Q: Which surface does this antibody Fv cover on its target, an SMI1/KNR4 family protein from Gemmata?

Target: MRDIFGNPFRPVVLNPAWRTSDALALARGIYDEGAFDRLPILADALQDAGCDSDDILNHCRGPGPHVRGCWVVDLVLGK

Starting design: VH: EVQLVESGGGLVKPGGSLKLSCAASGFDFEDYRMSWVRQTPEKRLELVAHIYKYRGEAYYPDTVKGRFTISRDNAKNTLYLQMSSLKSEDTAMYYCTRELILYRVMDYWGQGTTLTVSS VL: DIVMTQSHKFMSTSVGDRVSITCKASQDVYKLLAWYQQRPGQSPKLLIYSASTRYTGVPDRFTGSGSGTDFTFTISSVQAEDLAVYYCQQAYKESYTFGGGTKLEIK

Structure prediction before any mutation:
């Protein structure tokens, strides 16, 4: 089941500058290990990289459940 | 050796203002999120604010939002807390803290500086 | 905000005993839970993060366990220097919240 709790009425674009080594390592680890409970930490890493997208940050910090196919993790990994 | 040294505490009347400072050394200050945590006279620990690395973006709990401003000067390795509209409930020991990267916990705490808000 | 409850404000023990301190979250915090020690007159010190990971330099007698809403901090063989207040903290929401503390008294 894909995680579709993003904002379907506002397409979200990832600024390449937000794809730091920390954000990539986090997203890869979450994806590979199924550790979607760490999405709030990915939000912190994105915000530290300059991310100002409320859609991205609120999704990561919002209520679960989050599963494989999370649109933010896919976006960071370029899937 | 990581060091965090708070200063600027004191006695203030209700409605007053005060600015706390925290001098940081022994680590690359700009690479860390920083926080202020206070300890009330009843020994409760409460987050006051935390500041992200980028553009000084910050989080405030509702109890202080609109009254307190956290800021940082990376050139001076200094964290600040500007407090205004002070209430008796703000009486506490204020700790400067460094967040452990990617875990949202505070791995270094300063010695604290005391704020007393009293008539 | 997530309310963190430590049901025992005080616990009394003896050197060499095993003691456990509990912490309950008002909602699921997964494993995003930390434990701090505050000795008399000192600032808090991080002991455990991610529910069970010891911070660098923390002795093996300190352990943490649990996930979700129920967490336990255990000292396997209490030492005299373990006289302190112990706090849990959830790290799941940006609004980090702490338990009320459990003061460990050594007889």
């Amino acid at each position: 089941m894909r995680d579709i709790f993003g904002n379907p009425f506002r397409p979200v674009v990832l600024n390449p500058a937000w794809r730091t080594s920390d954000a990539l390592a986090l997203a890869r680890g979450i994806y590979d290990e199924g550790a979607f409970d760490r999405l709030p930490i990915l939000a912190d890493a994105l915000q530290d990289a300059g991310c100002d997208s409320d859609d991205i940050l609120n999704h990561c910090r919002g209520p679960g459940p989050h599963v494989r196919g999370c649109w933010v993790v896919d976006l960071v990994l370029g899937k | 050796e990581v060091q965090l040294v708070e200063s600027g505490g004191g006695l203030v009347k209700p409605g007053g203002s005060l600015k706390l400072s925290c001098a940081a050394s022994g680590f690359d200050f700009e690479d860390y999120r920083m926080s202020w945590v206070r300890q009330t006279p009843e020994k409760r620990l409460e987050l006051v604010a935390h500041i992200y690395k980028y553009r000084g973006e910050a989080y405030y709990p509702d109890t202080v939002k609109g009254r307190f401003t956290i800021s940082r000067d990376n050139a001076k390795n200094t964290l600040y807390l500007q407090m205004s509209s002070l209430k008796s409930e703000d009486t506490a020991m204020y700790y400067c803290t460094r967040e452990l990267i990617l875990y949202r916990v505070m791995d270094y705490w300063g010695q604290g500086t005391t704020l007393t808000v009293s008539s | 905000d997530i309310v963190m409850t430590q049901s025992h404000k005080f616990m009394s023990t003896s050197v060499g005993d095993r003691v456990s301190i509990t912490c309950k979250a008002s909602q699921d915090v997964y494993k995003l839970l930390a434990w701090y020690q505050q000795r008399p007159g000192q600032s808090p010190k991080l002991l455990i993060y991610s529910a069970s990971t010891r911070y660098t330099g923390v002795p093996d007698r300190f352990t943490g366990s649990g996930s979700g809403t129920d967490f336990t901090f255990t000292i396997s063989s209490v030492q005299a220097e373990d006289l302190a207040v112990y706090y849990c903290q959830q790290a799941y929401k940006e609004s980090y919240t702490f338990g009320g503390g459990t003061k460990l008294e050594i007889k």

A: It covers a mostly helical patch, where target Asp44 and Asp48 lie beside nonpolar Leu26, Pro40 and Ile41. All structures and outcomes here are computed, not measured, and real binding may differ. Numbering is sequential along each chain, with binder residues marked VH or VL.

Q: Does VH R33Y with K53R hurt or help binding?

A: It is predicted to hurt greatly. VH Arg33 forms salt bridges with target Asp44 and Asp48, and the VH Lys53 backbone hydrogen-bonds to Asp48. Losing those bridges may matter, but the variant has no reliable pose.

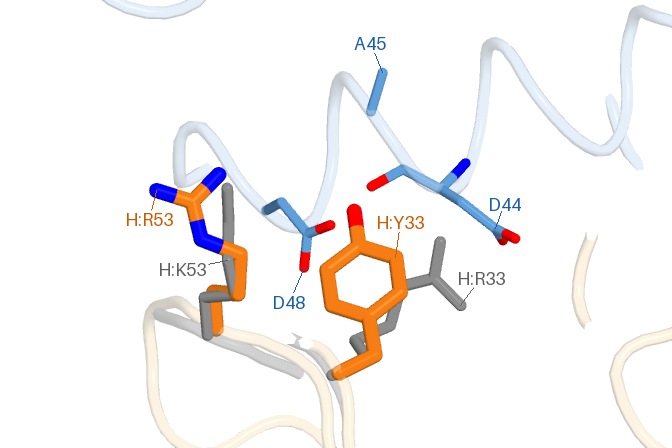
VH R33Y and K53R overlaid on the earlier pose near target Asp44 and Asp48, with old side chains gray, new ones orange and target residues blue. Dashes in these pictures mark polar contacts in a single prediction; the discussion ignores those that don't recur across predictions.

Q: Does VH Y52D with VL Y92W damage the interface?

A: Yes, binding likely suffers badly. VH Tyr52 rests against target Asp44 and Gln47 and hydrogen-bonds to Arg61, while VL Tyr92 covers target Pro40. The new contacts are uncertain, though Asp44 could repel an aspartate.

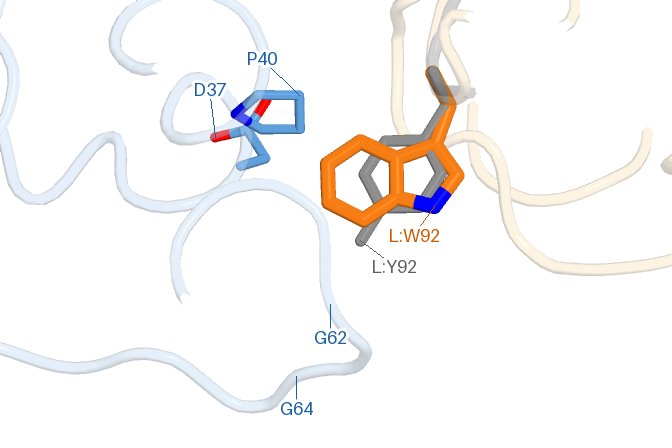
VL Y92W overlaid on the earlier pose near target Asp37 and Pro40.

Q: What happens to binding in the VH Y52R variant?

A: It likely goes down, and no dependable pose emerges. A positive charge might seem suited to target Asp44, so the tyrosine's shape and hydrogen bonding may matter more.

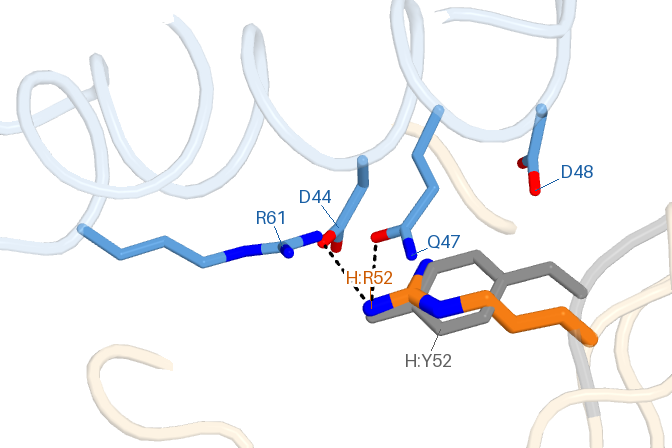
VH Y52R with target Asp44, Gln47, Asp48 and Arg61.

Q: Does VH L102F hurt or help?

A: Neither, by prediction. Leucine touches target Leu26 and Ile41; phenylalanine touches Asp22 and Leu26, and its backbone hydrogen-bonds to Arg38. The trade appears even.

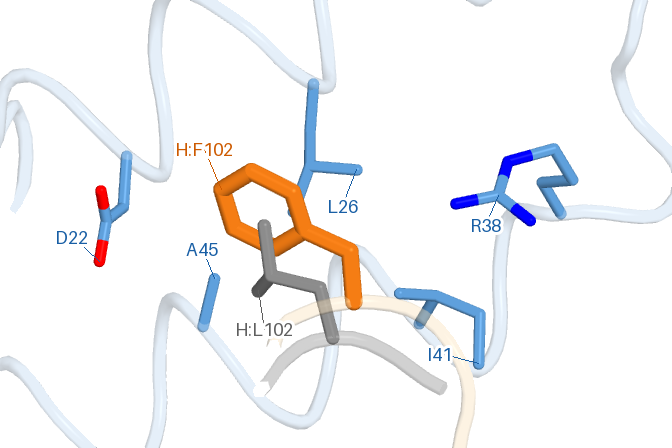
VH L102F with target Asp22, Leu26, Arg38 and Ile41.

Q: Would VH Y54T damage the interface?

A: No, binding likely holds. Threonine keeps the packing against target Asp48 and Gly50 and adds a hydrogen bond to the Asp48 backbone, suggesting the ring is dispensable.

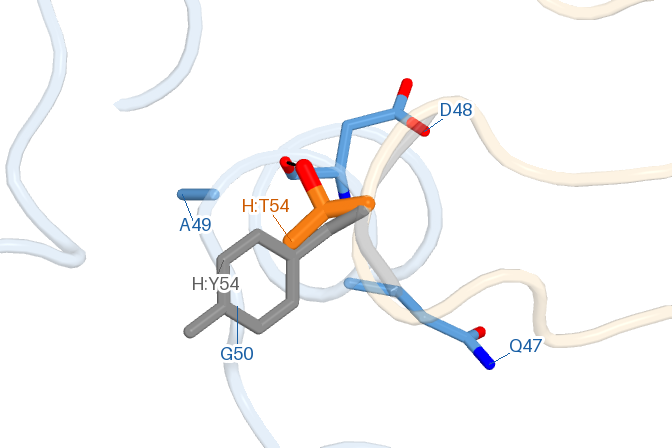
VH Y54T with target Asp48 and Gly50.

Q: What happens with VL E94M?

A: Binding likely stays put. Methionine still lies against target Arg61 but loses glutamate's salt bridge, which apparently contributes little overall.

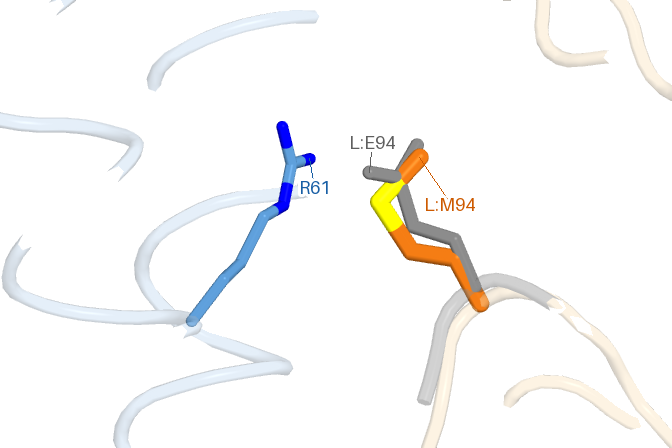
VL E94M with target Arg61.

Q: Does VH R33G with Y52N help or hurt?

A: It is expected to hurt severely, leaving the pose unresolved. Both replacements shrink side chains that meet target Asp44, plausibly sacrificing packing and charge pairing. The starting design remains the current lead.

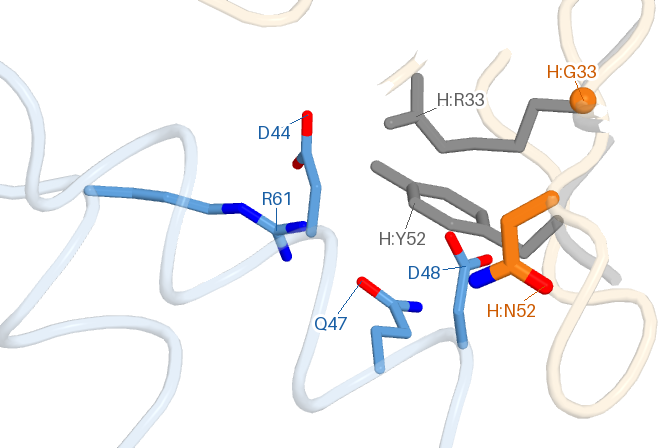
VH R33G and Y52N overlaid on the earlier pose near target Asp44, Gln47 and Asp48.

Q: Do VH R33Y, K53R, E57T and L102F together damage the interface?

A: No, they likely benefit binding, and this becomes the current lead. The pose shifts. VH Tyr33 hydrogen-bonds to target Asp22 in place of the old salt bridges, and VH Arg53 pairs with Asp22's charge. VH Thr57 hydrogen-bonds to target Asp48, where glutamate reached Gln47, and VH Phe102 covers target Asp22, Ala25 and Leu26. The first two replacements fare badly as a pair, so the benefit seems to depend on the combination.

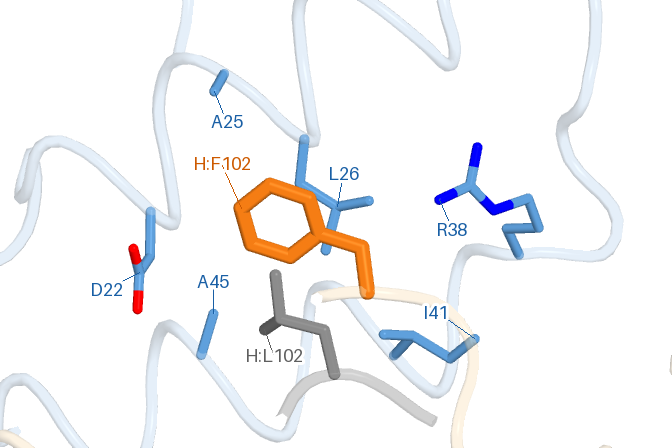
VH L102F with target Asp22, Ala25 and Leu26.

Q: What happens with VH Y33R, R55G, F102L and Y103L?

A: Binding likely drops sharply, with no trustworthy pose. Besides reversing two of the lead's replacements, this removes VH Arg55's side chain from target Asp48, Ala49 and Gly50, and VH Tyr103's ring from target Arg38. Any of these could contribute.

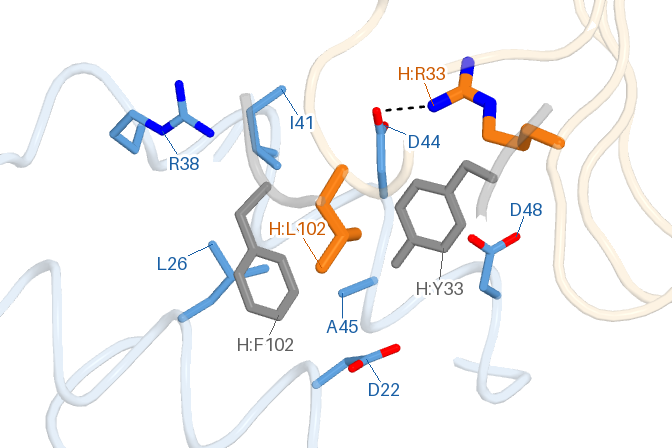
VH F102L and Y33R with target Asp22, Leu26, Asp44 and Asp48.

Q: Does VH Y33R with Y103W hurt or help?

A: It likely hurts. The lead's tyrosines contact target Asp22 and Arg38 respectively, and their replacements cannot be placed reliably. Arginine may no longer suit the shifted pose, or tryptophan may fit poorly.

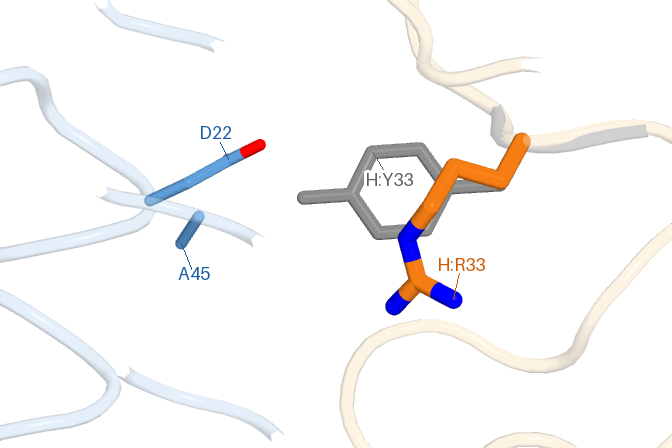
VH Y33R overlaid on the earlier pose near target Asp22 and Ala45.

Q: Can you tell me whether VL Y92N damages the interface?

A: Yes, binding likely suffers. Asparagine only grazes target Pro40, suggesting that an aromatic ring against this proline is valuable. Backbone hydrogen bonds to target Asp48 also disappear, as does VL Glu94's salt bridge with target Arg61.

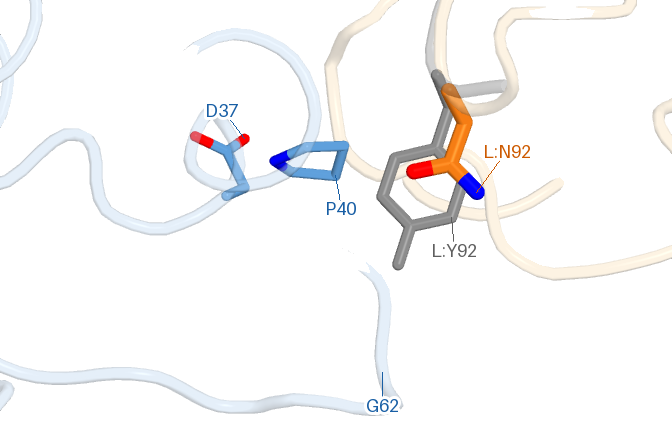
VL Y92N with target Asp37, Pro40 and Gly62.

Q: How does binding respond to VH R53I, R55K, T57E and Y103W?

A: It likely falls steeply, and the pose is uncertain. Isoleucine cannot keep the salt bridge to target Asp22, and glutamate may be repelled by target Asp48, threonine's hydrogen-bond partner. Neither effect is isolated.

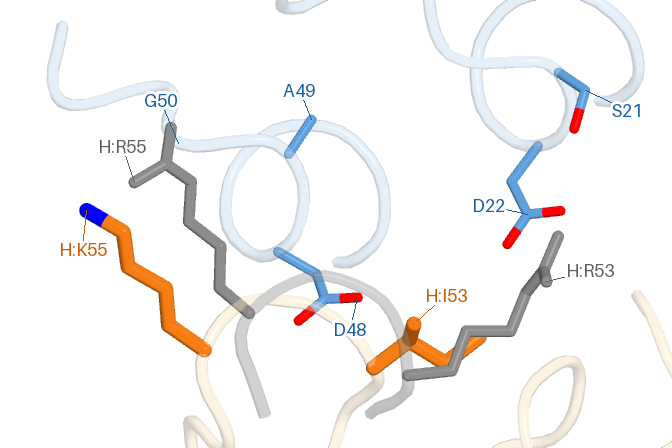
VH R55K and R53I overlaid on the earlier pose near target Asp22 and Asp48.

Q: Do VH Y33W, R53K and F102Y with VL L32F help or hurt?

A: They are predicted to hurt. VH Trp33 leaves target Asp22 for Asp44, Ala45 and Asp48, while VH Lys53 keeps the salt bridge and VH Tyr102 hydrogen-bonds to Asp22. VL Phe32 adds packing against target Asp37, Arg38 and Ile41. Hydrogen bonds lost elsewhere, to target Ser21 and Asp48, may outweigh the gains.

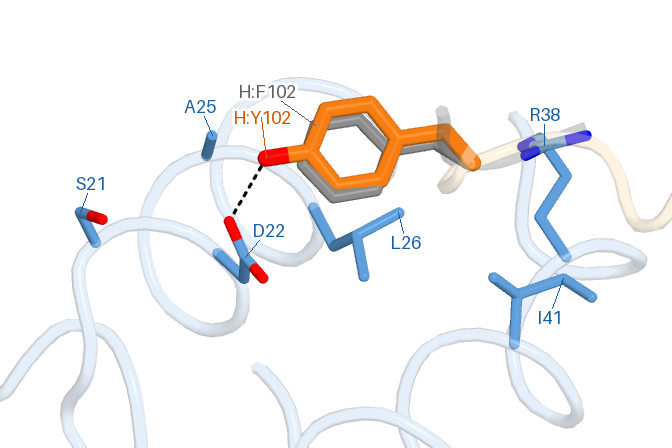
VH F102Y with target Asp22, Leu26 and Arg38.

Q: Would VH Y33H, Y52A and R104W with VL Y30R damage the interface?

A: Yes, binding likely suffers greatly, and no clear pose results. In the lead, VH Tyr52 hydrogen-bonds to target Asp44 and VH Arg104 forms a salt bridge with it. Losing both is a plausible cause, though the other replaced tyrosines also contact target Asp22 and Asp37.

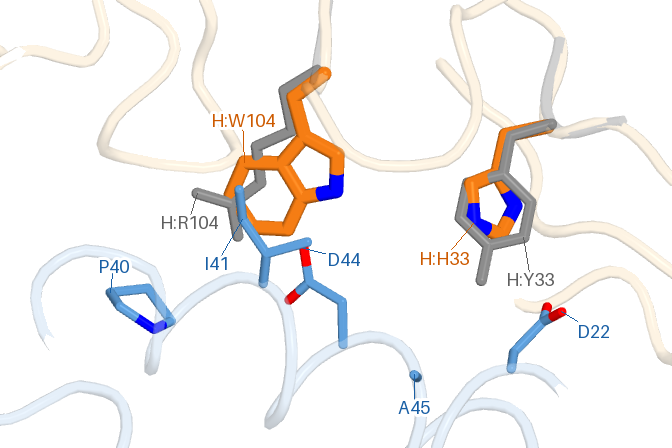
VH R104W and Y33H overlaid on the earlier pose near target Asp22, Pro40 and Asp44.

Q: What happens in the VH Y54R variant?

A: Binding likely goes up, making this the current lead. Arginine keeps tyrosine's contacts with target Thr20, Ser21 and Asp48 and adds a salt bridge to Asp22, a plausible source of the gain. VH Tyr52 regains target Gln47 and Arg61, while some hydrogen bonds go, including VH Tyr33's to Asp22.

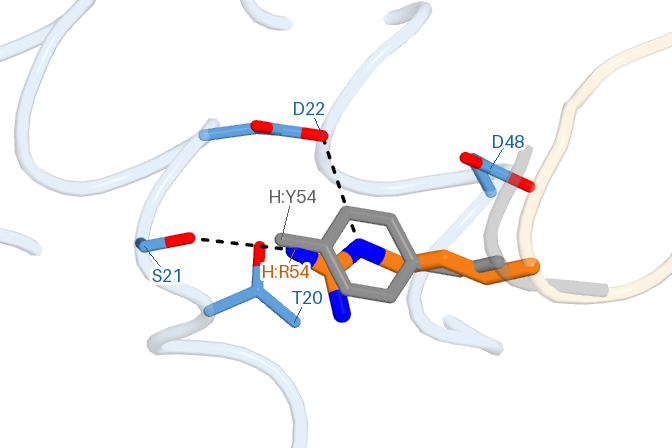
VH Y54R with target Thr20, Ser21, Asp22 and Asp48.

Q: Does VH E99D with VL K31S hurt or help?

A: It likely hurts. VH position 99 has no stable target contact either way, and VL position 31 only brushes target Asp37, so the contacts do not explain it.

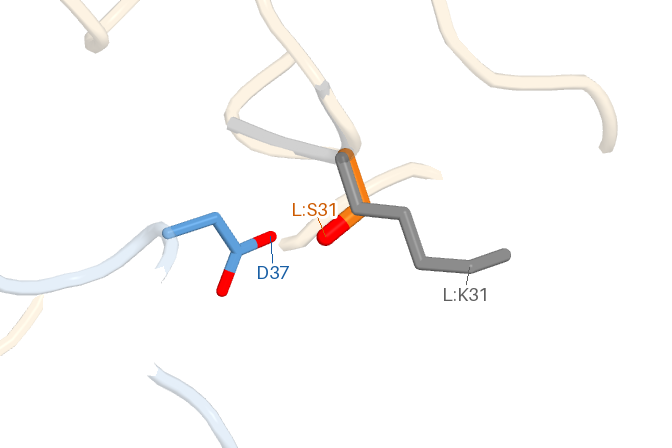
VL K31S with target Asp37.

Q: Does VH L100S with VL A91V damage the interface?

A: No, it likely benefits binding, and becomes the current lead. Neither position holds the target firmly before or after, so the effect may be indirect. VH Tyr33 now meets target Asp44, and VH Ile101 takes over from VH Phe102 against target Asp22.

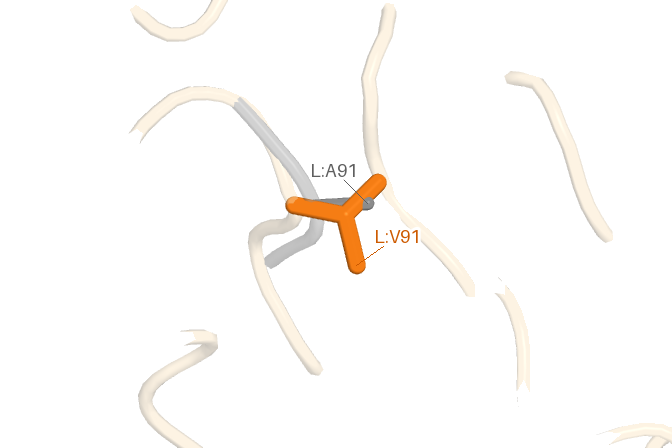
VL A91V, with no target residue close enough to draw.

Q: What happens with VH R55N and Y103F plus VL K31Y and L32H?

A: Binding likely goes far down, with no reliable pose. In the lead, VH Arg55 lies along target Asp48 to Gly50 and the VL Lys31 backbone hydrogen-bonds to target Asp37; the other two make only glancing contact. Losing the arginine may matter, but it is never replaced alone.

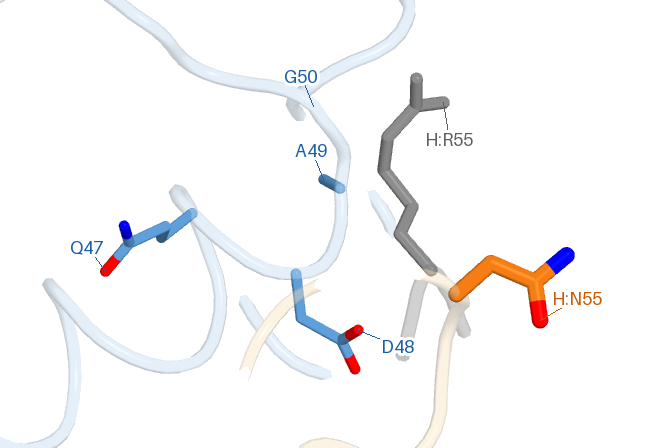
VH R55N overlaid on the earlier pose near target Asp48, Ala49 and Gly50.

Q: Which design is best overall?

A: The one carrying VH R33Y, K53R, Y54R, E57T, L100S and L102F with VL A91V. It is predicted to bind far better than the start, with moderate confidence in its interface.

Final design: VH: EVQLVESGGGLVKPGGSLKLSCAASGFDFEDYYMSWVRQTPEKRLELVAHIYRRRGTAYYPDTVKGRFTISRDNAKNTLYLQMSSLKSEDTAMYYCTRESIFYRVMDYWGQGTTLTVSS VL: DIVMTQSHKFMSTSVGDRVSITCKASQDVYKLLAWYQQRPGQSPKLLIYSASTRYTGVPDRFTGSGSGTDFTFTISSVQAEDLAVYYCQQVYKESYTFGGGTKLEIK

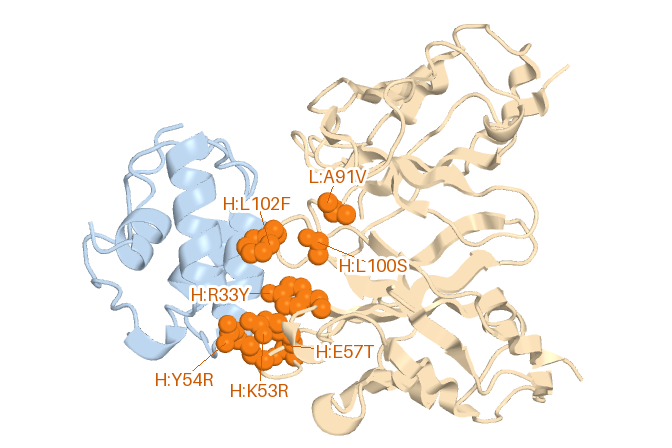
The final complex, with the target pale blue, the binder pale orange and changed side chains as orange spheres.

Q: What does this target want from a binder?

A: The predictions favor positive charge and hydrogen bonds around its aspartates: arginines at VH 53 and 54 for target Asp22, VH Arg55 and the neighboring backbone for target Asp48, and VH Arg104 and Tyr52 for target Asp44. They also favor rings on nonpolar surfaces, especially VL Tyr92 on target Pro40. VH Phe102, over target Ala25 and Leu26, is favored only in combination with VH Tyr33, Arg53 and Thr57.

They argue against replacing VH Tyr52, putting a small polar residue at VL 92, or making combined replacements that remove the lead's interface arginines. Extra packing alone is no assurance of better predicted binding when hydrogen bonds are lost with it.